User: The target is a cathepsin propeptide inhibitor domain-containing protein from Anguilla, or possibly one domain of it, and the binder is an antibody Fv.

Target: MDNDLERTAELYDNDNEEEVEKAWKEWKQTFEKSYGTPEEEERRKKAWLDTRALITEHNKEYLEGRESYSMGVNQFTDMLPGELPPMGHLSSPSEERG

Starting design: VH: EVQLQQSGAELVRPGSSVKISCKGSGYDFTDYITNWVKQRPGQGLEWIGQIDPFNGKTNYNGKFKGKATLTADKSSSTAYMQLSSLTSEDSAVYFCASYDVYGSTYLEFWGQGTSVTVSS VL: DIVLTQSPASLTVSLGQRATISCRASESLYVLPINYLHWYQQKPGQPPKLLIYRASTLESGIPARFSGSGSRTDFTLTINPVEADDVATYYCQQGLSSPYTFGGGTKLEIK

Structure prediction before any mutation:
Amino acid sequence: MDNDLERTAELYDNDNEEEVEKAWKEWKQTFEKSYGTPEEEERRKKAWLDTRALITEHNKEYLEGRESYSMGVNQFTDMLPGELPPMGHLSSPSEERG
Amino acid sequence: EVQLQQSGAELVRPGSSVKISCKGSGYDFTDYITNWVKQRPGQGLEWIGQIDPFNGKTNYNGKFKGKATLTADKSSSTAYMQLSSLTSEDSAVYFCASYDVYGSTYLEFWGQGTSVTVSS
Amino acid sequence: DIVLTQSPASLTVSLGQRATISCRASESLYVLPINYLHWYQQKPGQPPKLLIYRASTLESGIPARFSGSGSRTDFTLTINPVEADDVATYYCQQGLSSPYTFGGGTKLEIK
Repeated sequence: MDNDLERTAELYDNDNEEEVEKAWKEWKQTFEKSYGTPEEEERRKKAWLDTRALITEHNKEYLEGRESYSMGVNQFTDMLPGELPPMGHLSSPSEERG
Repeated sequence: EVQLQQSGAELVRPGSSVKISCKGSGYDFTDYITNWVKQRPGQGLEWIGQIDPFNGKTNYNGKFKGKATLTADKSSSTAYMQLSSLTSEDSAVYFCASYDVYGSTYLEFWGQGTSVTVSS
Repeated sequence: DIVLTQSPASLTVSLGQRATISCRASESLYVLPINYLHWYQQKPGQPPKLLIYRASTLESGIPARFSGSGSRTDFTLTINPVEADDVATYYCQQGLSSPYTFGGGTKLEIK
């Protein structure tokens, strides 16, 4: 009952190019991301954008009361869908930080 | 028009190896993950594994580790599966199937299948 | 491994009636707003063909009489009305966790 007054959640705007570039740069710095080629960075940025869109869709449901928790970006936000399950190495989804 | 064209039927002896090809056309080969699926006569579908042609990374069903080896050649837009140490249990139709690397792991495109018959 | 249990194994319906096929997952298939459950149709001698992805999204070119519903662990494929062309085996597939797995199939027949 301690949060009956208001729900808040992250809603990411992937259509605002300036804010996307700033967020991408800050996210990479925060999680110490380095990619081997510009092509790999592009692939990872697209995955990151797609994940932000999915989080936003989920958080809209949370704000409407249809989901019980909200989500945010984390160190795995650049993962491709086929990497989310264990892939025989150290890849795995993780909970939201902060 | 998207097409996955597989190599032709194989009749092989026990203990030998076979290499099946899957050539993609009509899409960017490196934007799709190539999966392989086994179907024994009159049976259901069994996922063997996948390869990401962009970087060559593979992921196998543990049941097929040591049995199947997946490779891809970006320059020819062709994925390969080698099956080793063949037994009668390996007699099946083998499909390649691809999902969009950015998508939700649904197998959008399918090859026509390659029949492998291991003679006793 | 995530086990997918389809029911029934075999289904016989009259033309024009509704067919309902169930797929139950041993673990939730929901991550973010997506259910990683997909449906395929396979006719003898042919590869599987994608019908429905993400539980409820109809693939381009598939007739609207096919629909998918459900979430998390319980999913349904509905064919309404059933037509002669729908004689086939239907499979669900989970794409959340490796190894990806398929249900055992449901064979649809017309009486």

How does the design sit?

Model: All structures and outcomes here are computed, not measured, and numbering is sequential along each chain. Much of the interface surrounds the target's helical Arg43, which forms a salt bridge with VH Asp52 and a hydrogen bond with the VH Thr30 backbone. VH Phe54, Val101 and Tyr102 also lie against it. VH Tyr99 rests on target Gly82, and VL Leu32 on target Leu54 and Met71.

User: What does VL Y30V+S97K do?

Model: Computed binding goes down. Neither original residue has a steady target contact, and the variant cannot be placed reliably, so the contacts leave this unexplained.

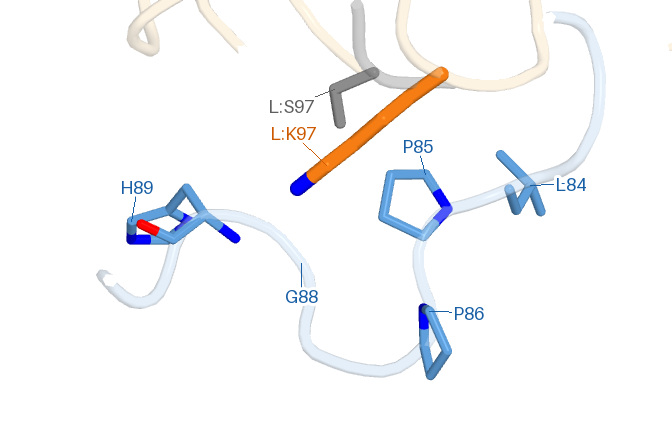
VL S97K near target Leu84, Pro85 and Pro86, with the old side chain gray, the new one orange and target residues blue. Each close-up shows one of several predicted models, with close polar atoms joined by dashes; the text counts only contacts that most of the models share.

User: And VH V101P+Y102F?

Model: It is predicted to be strongly deleterious, with no dependable pose. Both original CDR-H3 residues contact target Arg43 and Leu80. Proline may distort the loop, or the tyrosine hydroxyl may be missed.

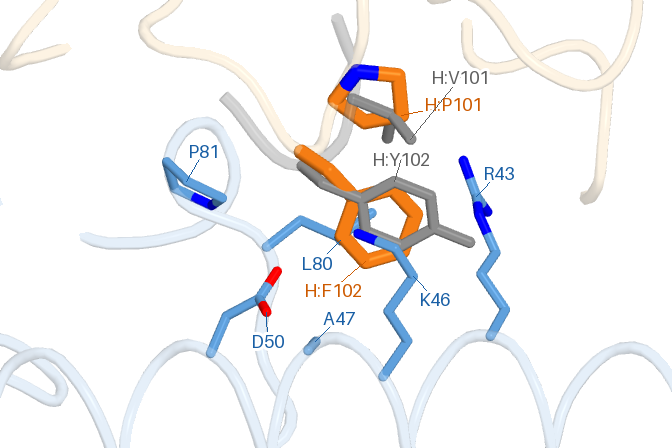
VH V101P+Y102F beside target Arg43, Lys46 and Leu80.

User: What about VH F54D+T58I?

Model: Computed binding falls sharply, and the pose becomes uncertain. VH Thr58 has no steady contact, but Phe54 lies against target Glu39, Glu40 and Arg43. Aspartate plausibly loses that packing and repels the glutamates.

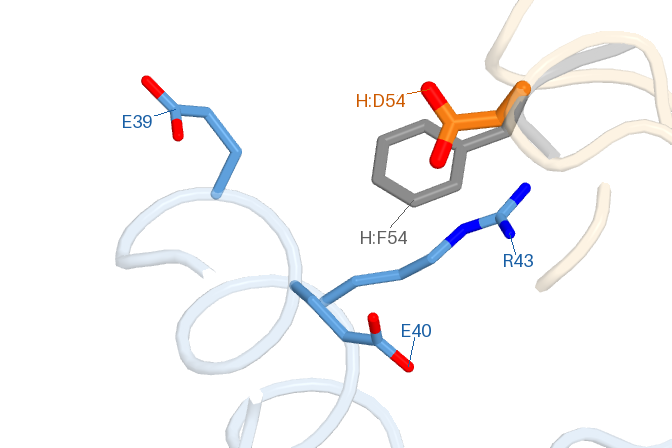
VH F54D laid onto the earlier pose, with target Glu39, Glu40 and Arg43.

User: How does VH F54E + VL L96V fare?

Model: The prediction is strongly deleterious, again without a reliable pose. Glutamate would bring the same charge problem, although the edit to VL Leu96, which grazes target Pro85, may contribute.

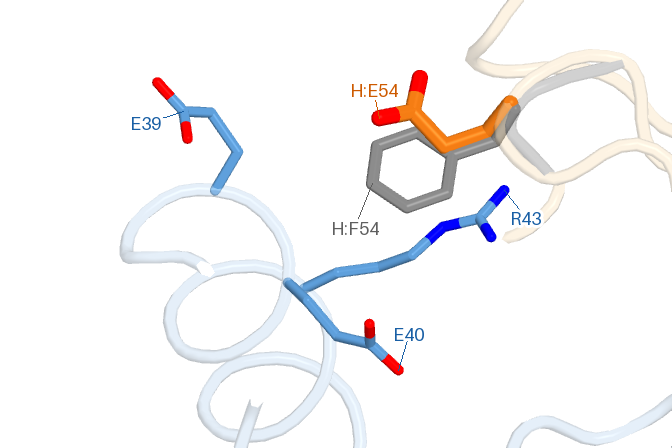
VH F54E laid onto the earlier pose, with target Glu39, Glu40 and Arg43.

User: What happens with VH N55W+N59M + VL S97M?

Model: Computed binding goes down. VH Asn55 only brushes target Arg43, whereas tryptophan covers Glu40, Arg43, Arg44 and Leu80. VH Met59 grazes target Gly82, and VL Met97 finds no steady partner. The added contact does not explain the decline.

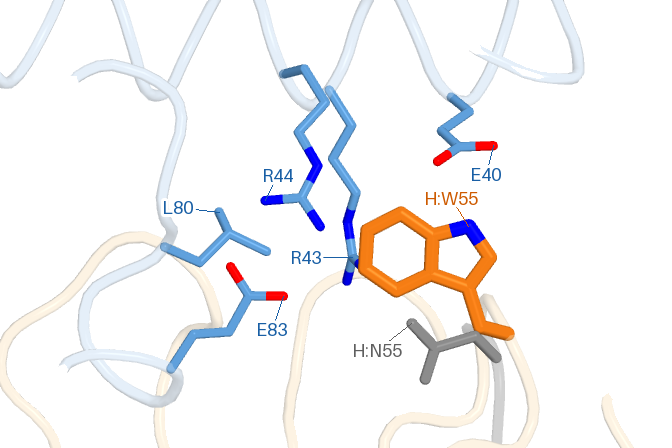
VH N55W among target Glu40, Arg43, Arg44 and Leu80.

User: And VH D52N + VL I34V?

Model: Computed binding drops steeply, leaving no trustworthy pose. Neutral asparagine cannot keep the salt bridge to target Arg43. That seems the likelier cause, since VL Ile34 only skims target Leu54.

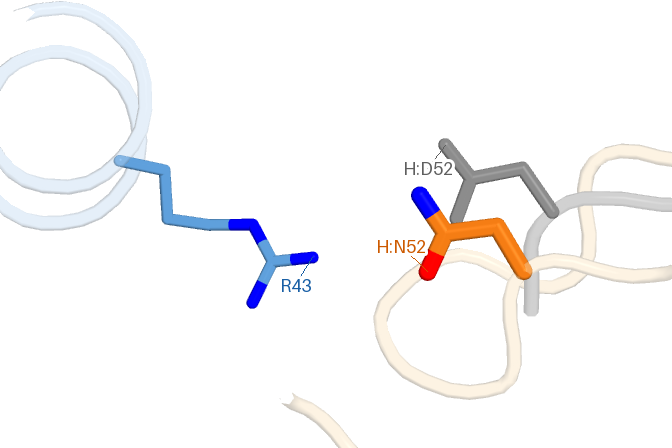
VH D52N beside target Arg43.

User: What about VH Y99H + VL Y30D?

Model: It is predicted to be strongly deleterious, and its placement is uncertain. Histidine may fit less well than VH Tyr99 against target Gly82. VL Tyr30 has no steady contact, yet this variant also replaces it, so an indirect role is possible.

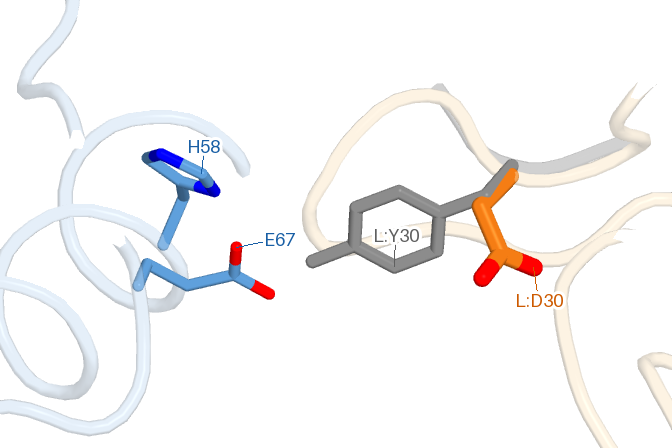
VL Y30D laid onto the earlier pose, with target His58 and Glu67.

User: What does VH Q50Y+S104G do?

Model: Computed binding goes up, making this the best design so far, and both edits carry forward. VH Tyr50 grazes target Gly82 as glutamine does, while Gly104 gains a light touch on target Pro81. Glycine might let CDR-H3 settle closer, but these contacts explain little.

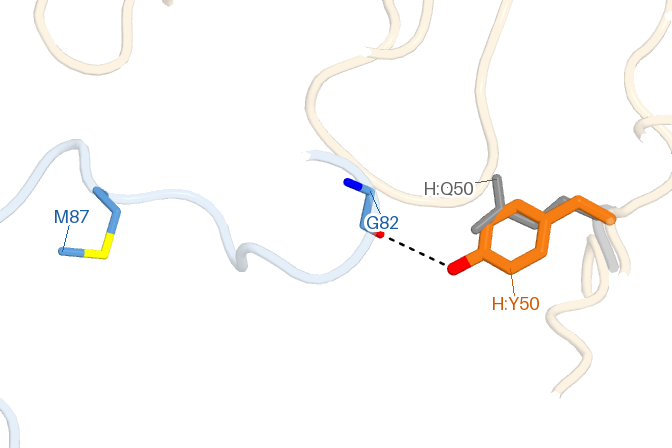
VH Q50Y near target Gly82 and Met87.

User: How about VH G103E + VL P33R?

Model: The pair is predicted to be beneficial and joins the best design so far. VH Glu103 keeps glycine's faint contact with target Pro81. VL position 33 trades a brush with target Leu54 for one with Glu61, whose charge may suit arginine. The pose shifts, costing the VH Thr30 hydrogen bond and VL Leu32's packing on target His58 and Tyr69, so the cause is unclear.

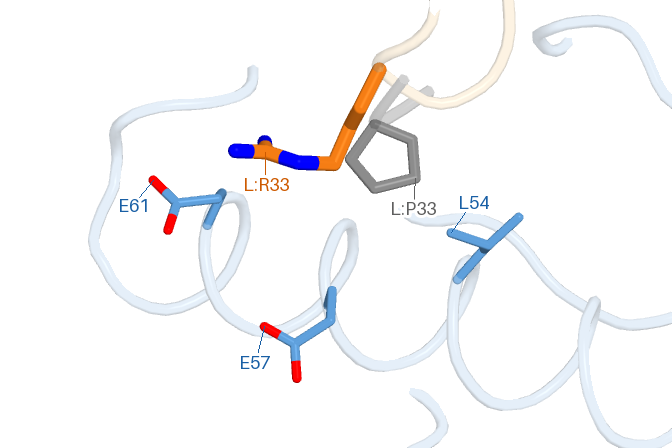
VL P33R near target Leu54, Glu57 and Glu61.

User: And VH F54Y + VL L32I?

Model: Computed binding goes down. VH Tyr54 hydrogen-bonds to target Glu40 but leaves Glu39. VL Ile32 keeps target Met71 and exchanges Leu90 for Leu54 and Ile55. VH Tyr102 gains a hydrogen bond to target Arg43 but loses Lys46, and the VH Asp52 salt bridge breaks, perhaps outweighing the new bonds.

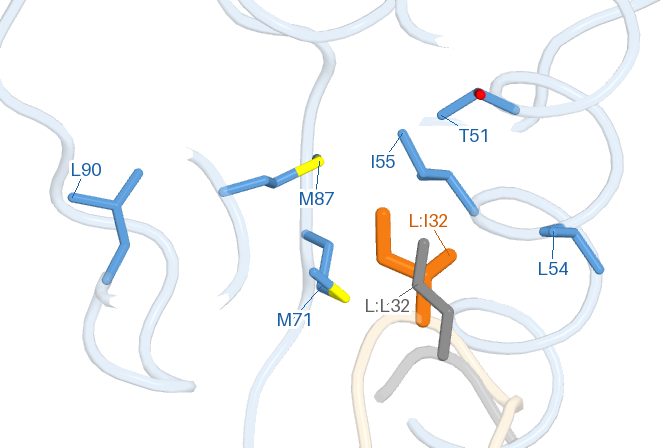
VL L32I among target Leu54, Ile55, Met71 and Leu90.

User: What comes of VH D28T+T105P + VL V31Y?

Model: Computed binding goes up, and all three edits enter the best design so far. Where valine has no steady contact, VL Tyr31 lies against target Leu84, Met87 and Leu90, a nonpolar patch suited to a large ring. VH Pro105 adds target Pro81 to threonine's contact with Gly82, and the VH Thr30 hydrogen bond returns. VH position 28 has no steady partner either way. The added packing probably helps, though no edit is isolated.

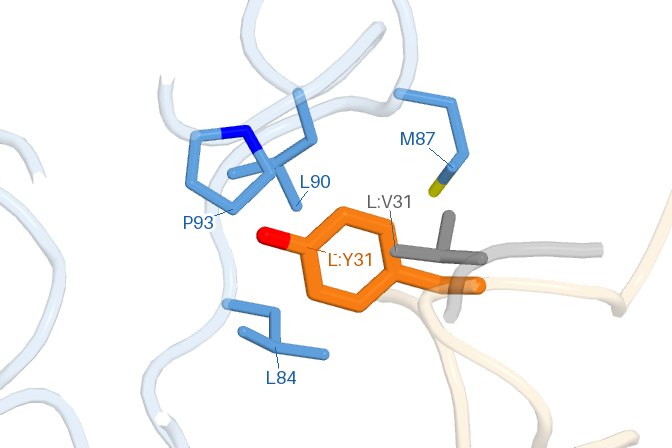
VL V31Y against target Leu84, Met87 and Leu90.

User: What about VH Y102R+E103F?

Model: The predicted effect is strongly deleterious. VH Tyr102 lies against target Arg43, Lys46 and Leu80, whereas arginine merely skims Leu80 and Pro81, possibly repelled by the positive charges. VH Phe103 still only grazes target Pro81, and VL Leu32 loses target Ile55.

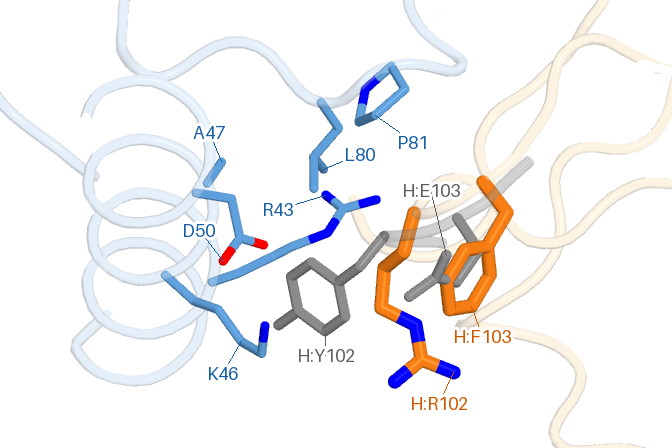
VH Y102R+E103F near target Arg43, Lys46, Leu80 and Pro81.

User: And VH Y50S + VL S28A?

Model: It is predicted to be neutral, and the best design so far stays. VH Tyr50 by now hydrogen-bonds to the target Gly82 backbone, while serine makes no steady contact, so that bond appears dispensable. VL position 28 has no steady partner before or after.

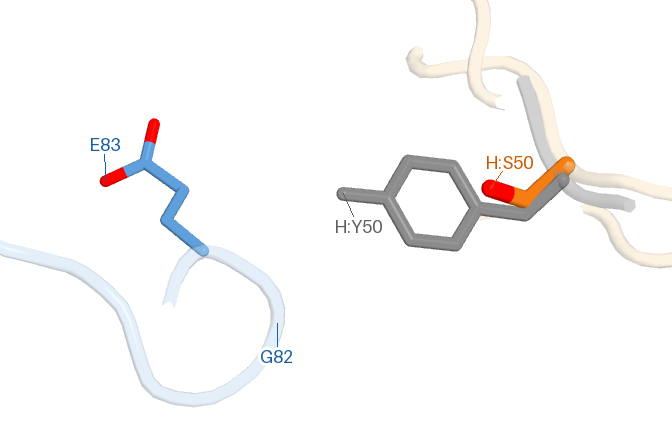
VH Y50S near target Gly82 and Glu83.

User: How does VH N55T+Y102F do?

Model: Computed binding goes down a long way. VH Phe102 keeps target Arg43 and Leu80 but loses Lys46, and Thr55 touches the target only lightly, like asparagine. VH Tyr50 switches its backbone bond from target Gly82 to Leu84. The VH Thr30 hydrogen bond and a salt bridge from VH Lys57 to target Glu83 disappear, and VH Asp52 nears that like-charged glutamate. The missing hydroxyl may matter, as both Y102F variants fare poorly.

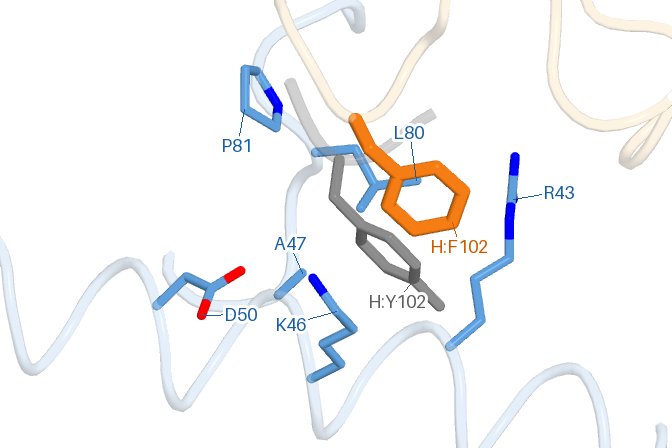
VH Y102F beside target Arg43, Lys46 and Leu80.

User: What does VH F54N+N55Q do?

Model: It is predicted to be strongly deleterious. VH Asn54 only brushes target Glu40 and Arg43, and Gln55 just Glu40. The pose shifts, with the same VH Thr30 and Lys57 losses and Asp52 again near target Glu83. New bonds from VH Tyr50 and Tyr99 to the target backbone apparently cannot compensate.

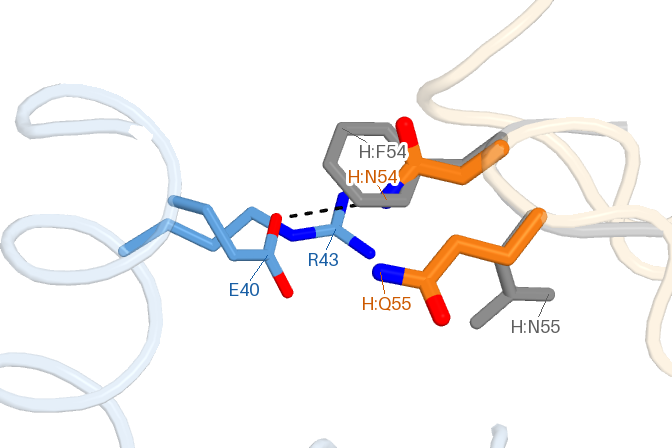
VH F54N+N55Q with target Glu40 and Arg43, the old binder laid onto the new pose.

User: And VH F54G+P105N?

Model: Computed binding falls steeply. VH Gly54 keeps only a trace of contact with target Arg43, and Asn105 holds target Gly82 but loses Pro81. VH Thr30 and Val101 also lose target Arg43, and VL Tyr31 loses Leu90. Removing the ring plausibly loosens the site, even without an added charge.

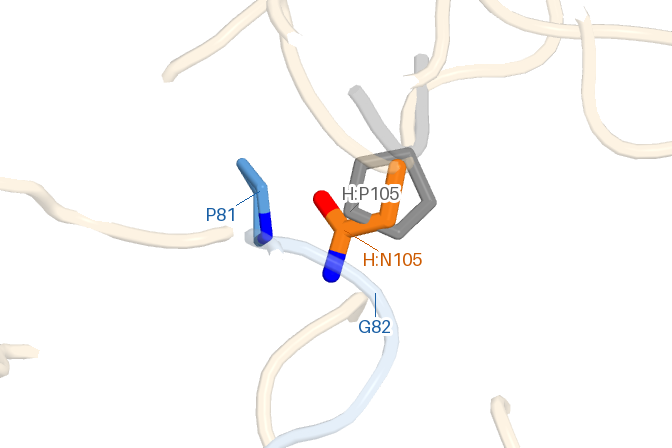
VH P105N beside target Pro81 and Gly82.

User: Which design is best overall, and what does this target want?

Model: The best carries VH D28T+Q50Y+G103E+S104G+T105P + VL V31Y+P33R. Its computed binding is far above the start's, and its interface is predicted with confidence.

Final design: VH: EVQLQQSGAELVRPGSSVKISCKGSGYTFTDYITNWVKQRPGQGLEWIGYIDPFNGKTNYNGKFKGKATLTADKSSSTAYMQLSSLTSEDSAVYFCASYDVYEGPYLEFWGQGTSVTVSS VL: DIVLTQSPASLTVSLGQRATISCRASESLYYLRINYLHWYQQKPGQPPKLLIYRASTLESGIPARFSGSGSRTDFTLTINPVEADDVATYYCQQGLSSPYTFGGGTKLEIK

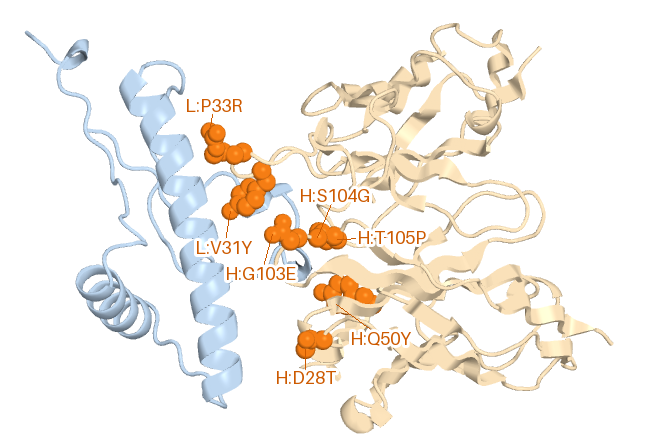
The final complex, with the target pale blue, the binder pale orange and changed side chains as orange spheres.

The predictions favor enclosing target Arg43 with an acid at VH 52, phenylalanine at 54, valine at 101, tyrosine at 102 and the backbone of Thr30. Nearby, VH Pro105 fits against target Pro81 and Gly82, and VH Lys57 pairs with Glu83, while the VH Tyr50 hydrogen bond looks optional.

On VL, they favor an aromatic ring at 31 over target Leu84, Met87 and Leu90, and leucine at 32 against Leu54, Ile55 and Met71. VL Arg33 lies along target Leu54, Glu57 and His58.

They disfavor small or acidic side chains at VH 54, losing the charge at VH 52, and replacing VH Tyr102, even with phenylalanine. Because edits always come in groups, each preference is an inference, best supported at VH 54 and 102, where every variant that replaces the residue lowers computed binding.